The surface that the binder covers on its target, a bacterial transcriptional regulator of the BlaI/MecI/CopY family, is made of short helices, the loops leading into them and a small piece of strand. It is rich in arginine and lysine, with serines, prolines and a tyrosine among them. The binder is an antibody Fv, numbered sequentially along each chain. All structures and binding effects described here come from computation rather than measurement.

The target sequence is: MKPRSHLDLSRRERQIMEAVYKLGSATVSDVMAELPDPPSYSAVRAMLGKLEAKGCLEHRQEGPRYLYLAIVPRQEARESALQRLVRTFFDGSTEKAVTALLGMSAGEMTDEELDRLSAVIEEAKKGDK

The starting design is: VH: EVQLQESGPSLVKPSQTLSLTCSVTGDSVTINIWSWIRKFPGNKLEYMGYIDDDGDTVYHPSLKSRISITRDTSKNQYYLQLNSVTTEDTATYYCASDSYDVWGAGTTVTVSS VL: DIVLTQSPATLSVTPGDSVSLSCRASQSVESVSHWYQQKSHESPRLLIKYANKLMSGIPSRFSGSGSGTDFTLSINSVETEDFGMYFCQQDYSQFATFGGGTKLEIK

A model of the two together, with the target as the first chain:
């Protein structure tokens, strides 16, 4: 049984996983284009192979190249990342995390976006008896 | 700036083990991928293998049974060991960074009785 | 292994000439091909990375082109310091390989 390995990834490995999730599927060259200060082509290839061995990625062969895909669906990975972020930086408090996000972006949100967020909050209150 | 310098014997007898050292300055041996490359008489370059930032190695299949690449993080060095050498292993040996933009000066090793 | 075939093996020119060096791969390496210069008694020097990316500090008279299997290094108006060996390399596959080299020499 292969573990879910997001928690065991190095900084570079996490960057690669983020690139693959953003692109949906990626070749070595695609990943290099997404990374800040990318290492060599052979280094990125080696890291993709290690991520595949860890059960984070799988590949399909398309002609002379591999196309890498994440094994864990993007939605599940998003939820896991948010949970980790809230736990690590906000002491497990969803309220603190949401407050921080709104503080970061409040000047850039439209009234419609704020109304939708307000509606989501109101709906959550109804579901929470 | 990153600098690489090879050291080791210039003469090795057949059937013995060739051992070379690459000293890395200006960067940590744990940050990058580090390679060994050799140039034969007649100007043919051959990629031998590398050690990555996690200490994992990859070797060219033609050498896999004879080659070992290791590192010592406390000395900031990485090493080549090539077993059971023959006269066909006579070459100039280079260490190089993963992007091949930094090479050592090279060390010539002759395998001879 | 991916074989890189360089041509010509030797190119004799007069300073001021413009030249092109060829590298052909046995199978596609996309754009993961690099060019090196090596002068006598020196280590190789990376000139061009990823087919066409000129390295910092390399004169603009050098340029690279190509993709897939065919790659070219061009030198516009050769200078006396440019004579020496030129190698192409691929690291598209797990094991990097080098071409046999082109010697650029004075006519």
């Amino acid at each position: 049984m292969k573990p879910r390995s997001h928690l065991d990834l190095s900084r570079r490995e996490r960057q690669i996983m983020e690139a693959v999730y953003k692109l949906g599927s990626a070749t070595v060259s695609d990943v290099m284009a997404e990374l800040p200060d990318p290492p060599s082509y052979s280094a990125v290839r080696a890291m993709l192979g290690k991520l595949e061995a860890k059960g984070c990625l799988e590949h399909r062969q398309e002609g002379p190249r591999y196309l890498y895909l994440a094994i864990v669906p993007r939605q599940e990975a998003r939820e896991s990342a948010l949970q980790r972020l809230v736990r690590t930086f906000f002491d497990g408090s969803t309220e603190k995390a949401v407050t921080a996000l709104l503080g970061m972006s409040a000047g850039e949100m439209t009234d419609e976006e704020l109304d939708r967020l307000s509606a989501v909050i109101e709906e959550a209150k109804k579901g929470d008896k | 700036e990153v600098q690489l310098q090879e050291s080791g014997p210039s003469l090795v007898k057949p059937s013995q083990t060739l051992s070379l050292t690459c000293s890395v300055t200006g960067d940590s041996v744990t940050i990058n991928i580090w390679s060994w490359i050799r140039k034969f008489p007649g100007n043919k370059l051959e990629y031998m293998g590398y050690i990555d930032d996690d200490g994992d190695t990859v070797y060219h299949p033609s050498l896999k049974s004879r080659i070992s690449i290791t590192r010592d993080t406390s000395k900031n060095q990485y090493y080549l060991q090539l077993n059971s050498v023959t006269t066909e292993d006579t070459a100039t040996y280079y260490c190089a960074s993963d992007s091949y933009d930094v090479w050592g000066a090279g060390t010539t090793v002759t395998v001879s009785s | 292994d991916i074989v890189l075939t360089q041509s010509p093996a030797t190119l004799s020119v007069t300073p001021g000439d413009s030249v092109s060096l060829s590298c052909r791969a046995s199978q596609s390496v996309e754009s993961v091909s690099h060019w090196y210069q090596q002068k006598s008694h020196e280590s190789p020097r990376l000139l061009i990375k990823y087919a066409n990316k000129l390295m910092s500090g390399i004169p603009s008279r050098f340029s690279g082109s190509g993709s897939g299997t065919d790659f070219t290094l061009s030198i516009n108006s050769v200078e006396t310091e440019d004579f020496g060996m030129y190698f192409c390399q691929q690291d598209y596959s797990q094991f990097a390989t080098f071409g046999g080299g082109t010697k650029l020499e004075i006519k």

Binder residues are marked heavy or light throughout, and all others belong to the target. At the start, heavy D52, D54 and D56 form salt bridges with target K50, and heavy D53 pairs with target R12. Heavy D98 hydrogen-bonds to target S40, while light V32, Y50 and Y92 lie against target Y41. Each trial is made on the best design so far, called the working design, and compared with it.

The first trial changes I to L at heavy position 31 and N to D at heavy position 32, and the mutant should bind more avidly than the starting design. In CDR-H1, heavy I31 only grazes target R12, and heavy N32 has no stable partner. The new leucine rests against target R11 and hydrogen-bonds to it through the backbone, while the aspartate forms a salt bridge with R12. Nearby, heavy D53 gains hydrogen bonds to target S10 and the R12 backbone, and heavy D54 reaches target K54. Arginine offers both a charged tip and an aliphatic stem, so an acid beside a hydrophobic residue plausibly suits this patch, although their shares cannot be separated. Both mutations enter the working design.

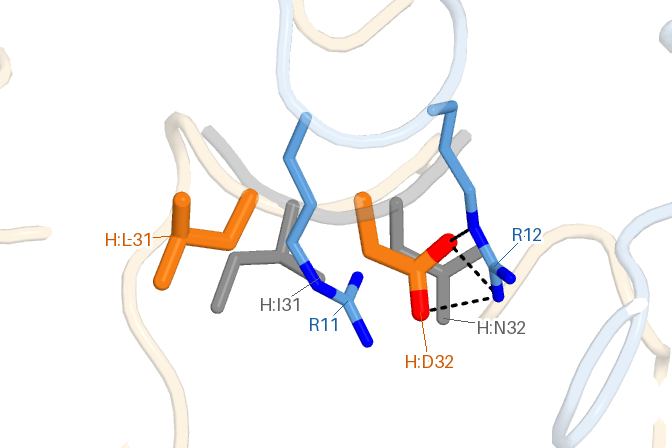
Heavy I31L and N32D beside target R11 and R12, with the old binder overlaid on the new pose, old side chains in gray, new ones in orange and target residues in blue. Only one of the repeated predictions is pictured each time, with dashes for its possible hydrogen bonds; only those that persist from model to model count as bonds in the text.

If Y is changed to E at heavy position 100, binding is predicted to go down. The CDR-H3 tyrosine lies against target S40, whereas the glutamate finds no lasting contact, and heavy L31 and D32 also lose their hold on target R11 and R12. The ring may help to seat the heavy chain in a way that a flexible acid cannot. The tyrosine stays.

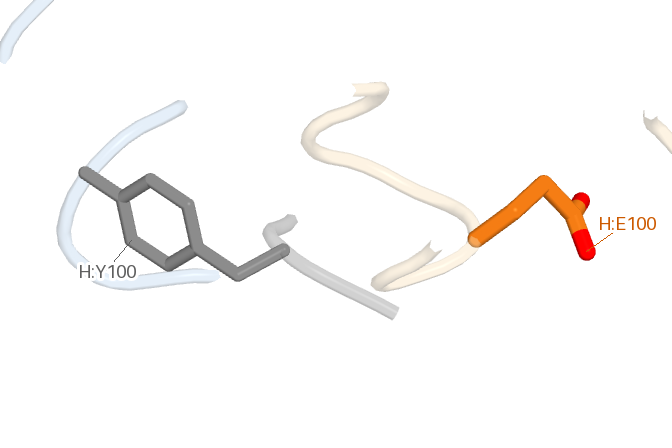
Heavy Y100E, with the old binder overlaid on the new pose and no target residue near enough to draw.

Changing K to Y at light position 49 leaves the predicted hold on the target much looser. This framework lysine merely brushes target P38, and the tyrosine makes no steady contact. So small a difference in contacts does not explain so large a loss. The lysine is retained.

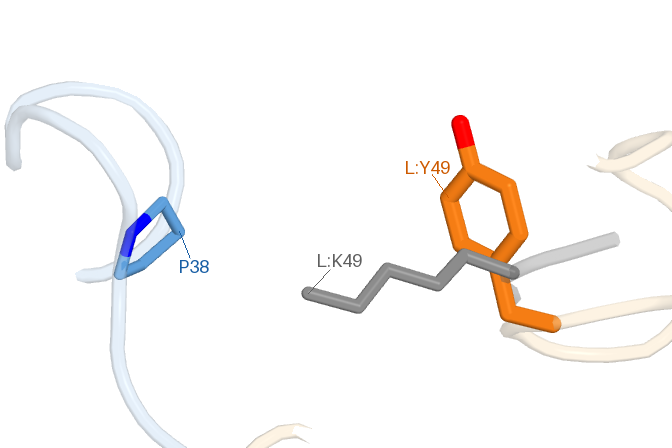
Light K49Y near target P38.

For D to E at heavy position 56 together with Y to M at light position 50, the prediction is essentially no effect on binding. The longer acid preserves the salt bridge with target K50. Light Y50 by now only skims target M32, P39 and Y41, and the methionine is similarly loose against S29 and Y41. Light K49 gains a hydrogen bond to the target P38 backbone, while light E30 loses its salt bridge with target R65. These small shifts may cancel, and neither mutation is adopted.

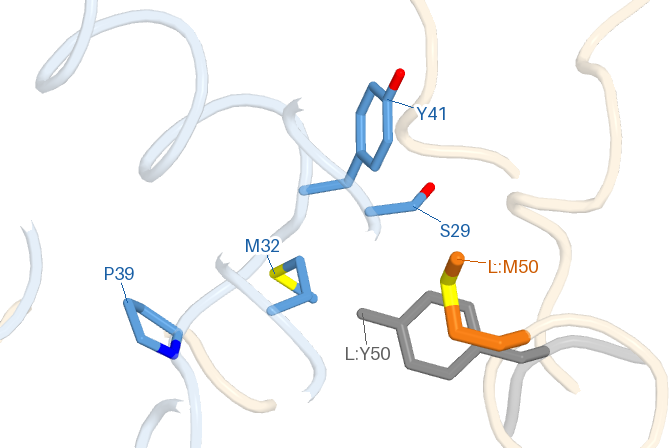
Light Y50M with target S29, M32, P39 and Y41.

The mutant with D to Y at heavy position 32 and D to G at heavy position 53 should bind far less avidly than the working design. The tyrosine gives up the salt bridge with target R12 for a glancing touch. The glycine keeps neither the packing of heavy D53 on R12 nor its hydrogen bonds to target S10 and the R12 backbone. Heavy L31 also releases target R11, and heavy I33 comes off P39. Stripping both acids from this basic patch probably unseats CDR-H1, though neither mutation is tested alone. Both aspartates remain.

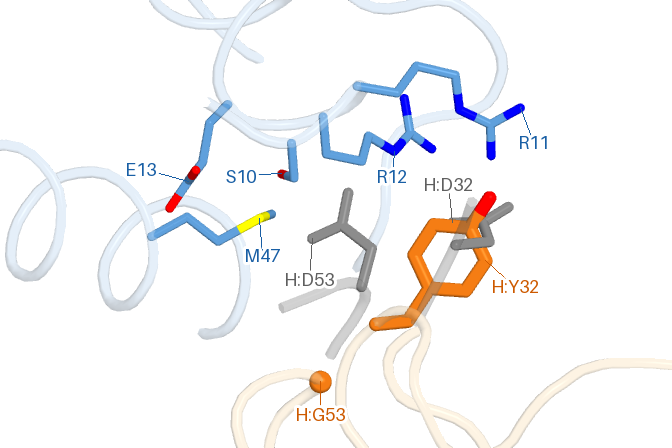
Heavy D32Y and D53G with target S10, R11, R12, E13 and M47.

If I is changed to V at heavy position 33 and Q to E at light position 94, binding is expected to go up. The valine sits against target P39 as the isoleucine does, and the glutamate, like the glutamine, is only at the margin of target S42 and R45. The contacts therefore do not account for the gain. Added negative charge near R45 or an easier fit of the smaller side chain might contribute. Both mutations are carried forward.

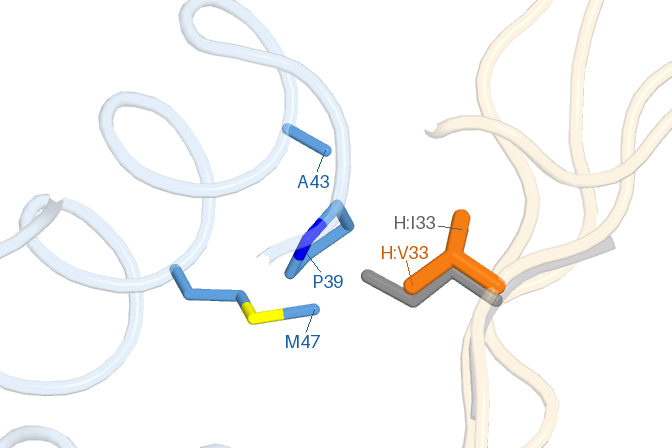
Heavy I33V with target P39, A43 and M47.

Changing D to F at light position 91 leaves the modelled hold far looser. The CDR-L3 aspartate hydrogen-bonds to target S42 and the backbone of Y41, at the start of a helix, where exposed backbone amides generally welcome a carboxylate. With phenylalanine, the binder cannot be placed reliably on the target. A bulky ring unable to accept those hydrogen bonds probably does not fit this polar site, and the aspartate is kept.

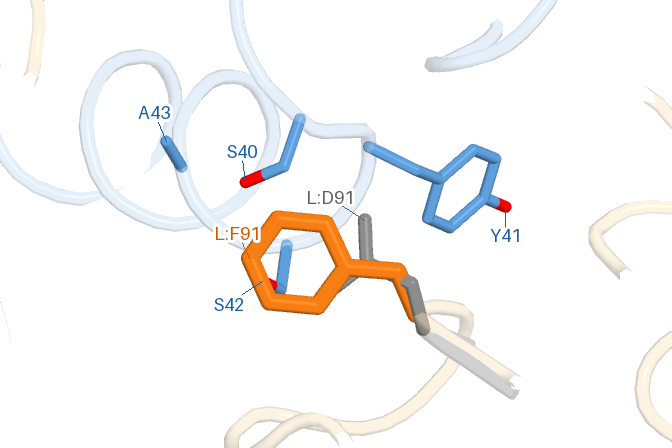
Light D91F, overlaid on the earlier design's pose, with target S40, Y41, S42 and A43.

For S to W at heavy position 99 with E to Q at light position 94, the prediction is greatly reduced binding. The serine lies just within reach of target P38, P39 and S40, and the glutamate is marginal to S42 and R45. The mutant yields no trustworthy complex from which to read new contacts. Since earlier designs accommodate light Q94, crowding of the target loop by tryptophan is the likelier main cause, although the reversion may add to it. Neither mutation is kept.

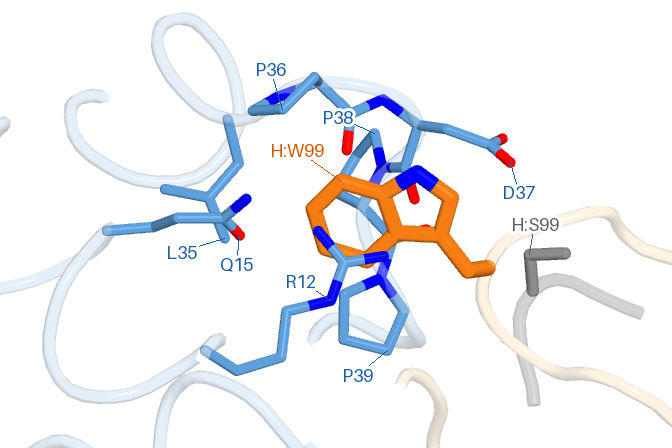
Heavy S99W, overlaid on the earlier design's pose, with target R12, Q15 and the stretch from L35 to P39.

The mutant with T to A at heavy position 30 should bind more avidly than the working design. Neither residue makes steady contact with the target, but heavy D32 now forms a salt bridge with target R11 as well as R12. The benefit thus appears indirect, perhaps because the smaller residue lets CDR-H1 settle with its aspartate between the arginines. The alanine joins the working design.

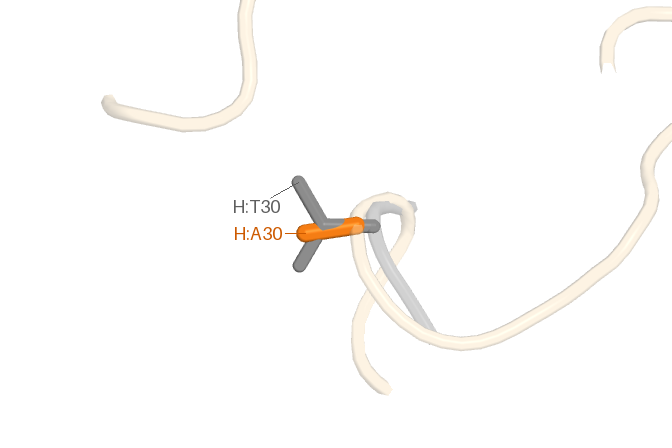
Heavy T30A, with no target residue near enough to draw.

If L is changed to M at heavy position 31 and D to E at heavy position 52, predicted binding goes down. The methionine reproduces the contacts of leucine with target R11, and the glutamate keeps the salt bridge with K50 while adding packing on M47. However, heavy D54 loses target K54, and light D91 no longer packs on target S40. The longer side chains may displace their neighbours, but the cost cannot be assigned to either one. The working design is unchanged.

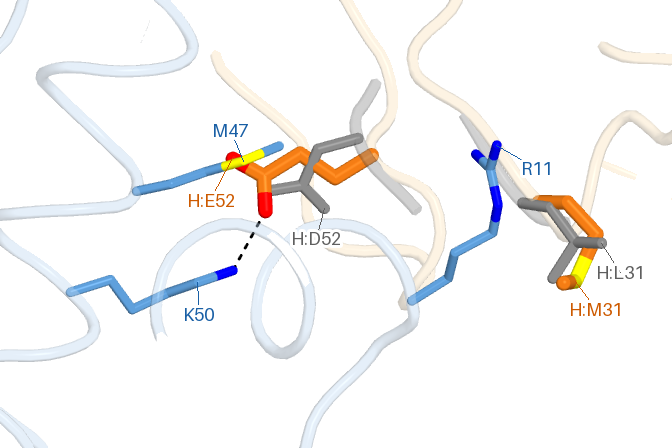
Heavy L31M and D52E with target R11, M47 and K50.

Changing D to Q at heavy position 32 and Y to S at light position 92 leaves the computed hold much looser. The glutamine offers only a hydrogen bond to target R12 in place of salt bridges with R11 and R12. The serine keeps the backbone hydrogen bond to target R45 but loses the packing of the ring on Y41. Charge pairing and aromatic contact disappear together, so either or both could be responsible. Both mutations are set aside.

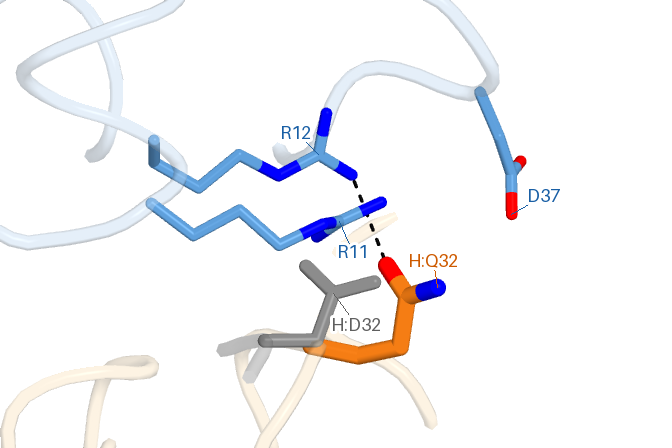
Heavy D32Q with target R11, R12 and D37.

For D to G at heavy position 54, the prediction is little or no change in binding. The aspartate packs on target S10 and pairs with K50 and K54, but it also sits close to the like charge of target E13. Glycine, which just grazes S10, removes attraction and repulsion together, and the two may roughly balance. Heavy D52 gains packing on target M47 as light D91 loses it on S40. The aspartate stays.

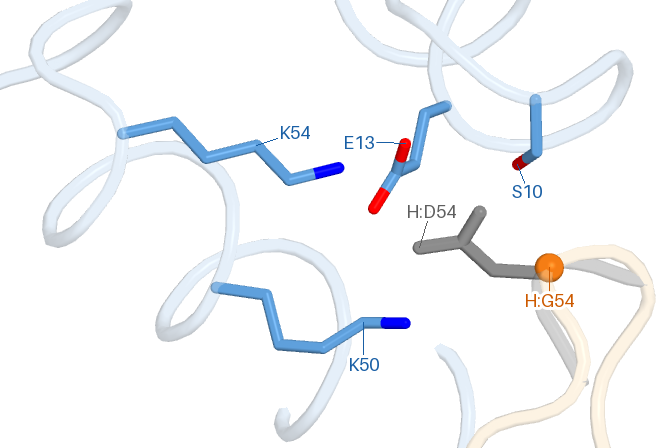
Heavy D54G with target S10, E13, K50 and K54.

The mutant with S to L at light position 33 and M to L at light position 55 should bind about as well as the working design. Neither position engages the target before or after, which probably explains the indifference. Light D91 picks up packing on target Y41 without evident benefit, and the mutations are not retained.

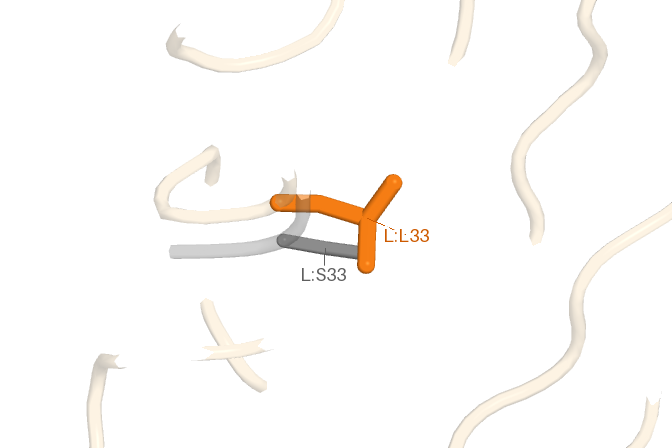
Light S33L, with no target residue near enough to draw.

If D is changed to G at heavy position 54 and K to T at light position 53, binding is expected to stay flat. The glycine again gives up both the salt bridges with target K50 and K54 and the unfavourable approach to E13. Light position 53, in CDR-L2, has no steady partner as lysine or threonine. The result agrees with that of the glycine alone, and neither mutation is taken up.

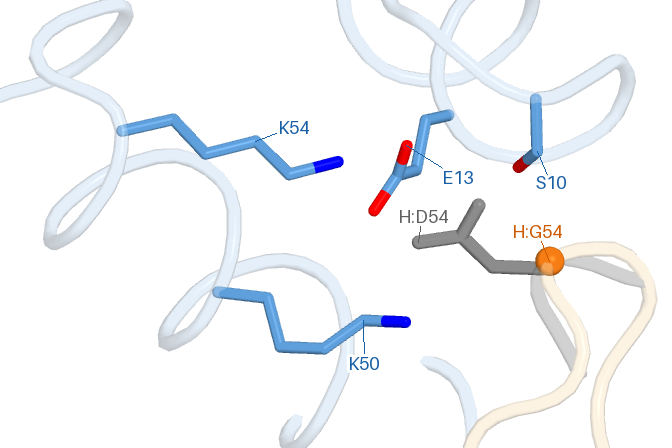
Heavy D54G with target S10, E13, K50 and K54.

Changing D to N at light position 91 leaves the predicted hold looser. The asparagine still hydrogen-bonds to target S42 and the Y41 backbone, and it adds a hydrogen bond to S40, but both it and heavy Y100 cease to pack on S40. Because the two side chains are almost the same size, the loss suggests that the charge matters at this helix end. The milder penalty than with phenylalanine fits the survival of polar contacts. The aspartate is retained.

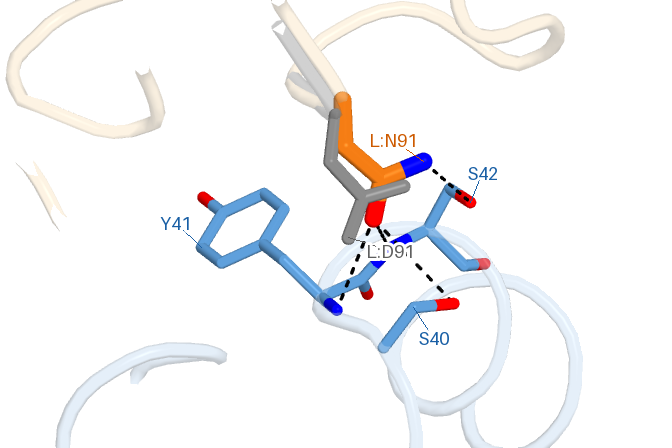
Light D91N with target S40, Y41 and S42.

For F to V at light position 95, the prediction is no appreciable effect on binding. Although it lies in CDR-L3, this position makes no lasting target contact with either side chain. Light Y50 gains packing on target M32 and heavy D54 loses it on S10, apparently an even exchange. The phenylalanine stays.

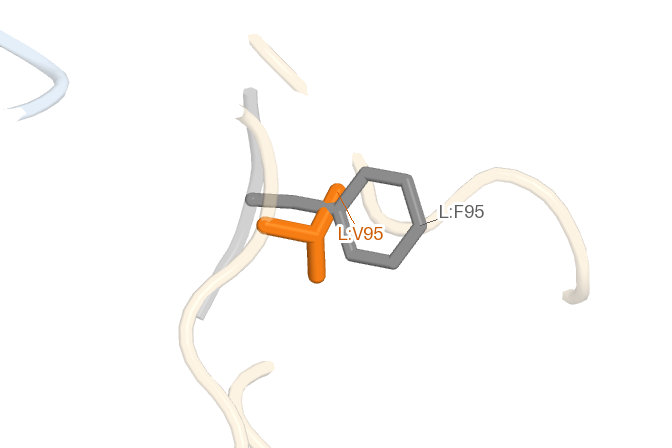
Light F95V, with no target residue near enough to draw.

The mutant with K to T at light position 53 and F to V at light position 95 should bind much as the working design does. Both positions remain out of steady contact with the target, and combining the mutations reveals no hidden benefit. Neither is adopted.

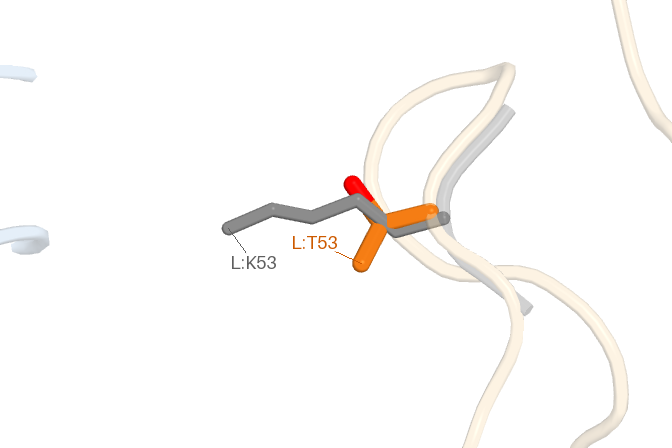
Light K53T, with no target residue near enough to draw.

The best design overall is therefore the one reached with alanine at heavy position 30. It carries heavy T30A, I31L, N32D and I33V together with light Q94E, and it is predicted to bind far better than the starting design, through a confidently modelled interface.

Its sequence is: VH: EVQLQESGPSLVKPSQTLSLTCSVTGDSVALDVWSWIRKFPGNKLEYMGYIDDDGDTVYHPSLKSRISITRDTSKNQYYLQLNSVTTEDTATYYCASDSYDVWGAGTTVTVSS VL: DIVLTQSPATLSVTPGDSVSLSCRASQSVESVSHWYQQKSHESPRLLIKYANKLMSGIPSRFSGSGSGTDFTLSINSVETEDFGMYFCQQDYSEFATFGGGTKLEIK

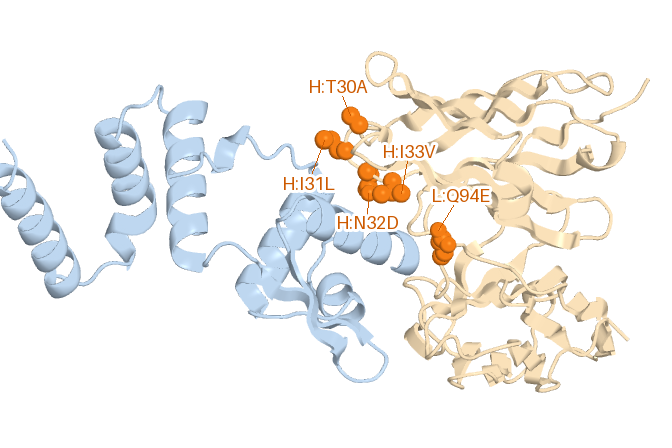
The whole final complex, with the target in pale blue, the binder in pale orange and side chains that differ from the start as orange spheres.

Against this target, the predictions favor short acidic side chains at well-defined sites, supported by hydrophobic packing. Target S10, R11 and R12 are best met by aspartates at heavy 32 and 53, with leucine at heavy 31 and alanine at heavy 30, though only the alanine is tested alone. Target S40 to S42 calls for aspartate at light 91 and tyrosine at heavy 100. Around these, heavy V33 lies on target P39, heavy D98 hydrogen-bonds to S40, and light V32 and Y92 cover Y41. Acids at heavy 52 and 56 pair with target K50, whereas the acid at heavy 54, next to target E13, appears dispensable.

The predictions disfavor neutralising light D91, replacing heavy Y100 with glutamate, and the combinations that remove heavy D32 or lengthen heavy 31 and 52 together. They also disfavor a large ring at light 91, at light 49 and probably at heavy 99. The mutations tried at light 33, 53, 55 and 95 offer no predicted gain, but heavy 30 and light 49 indicate that a position with little or no target contact can still matter.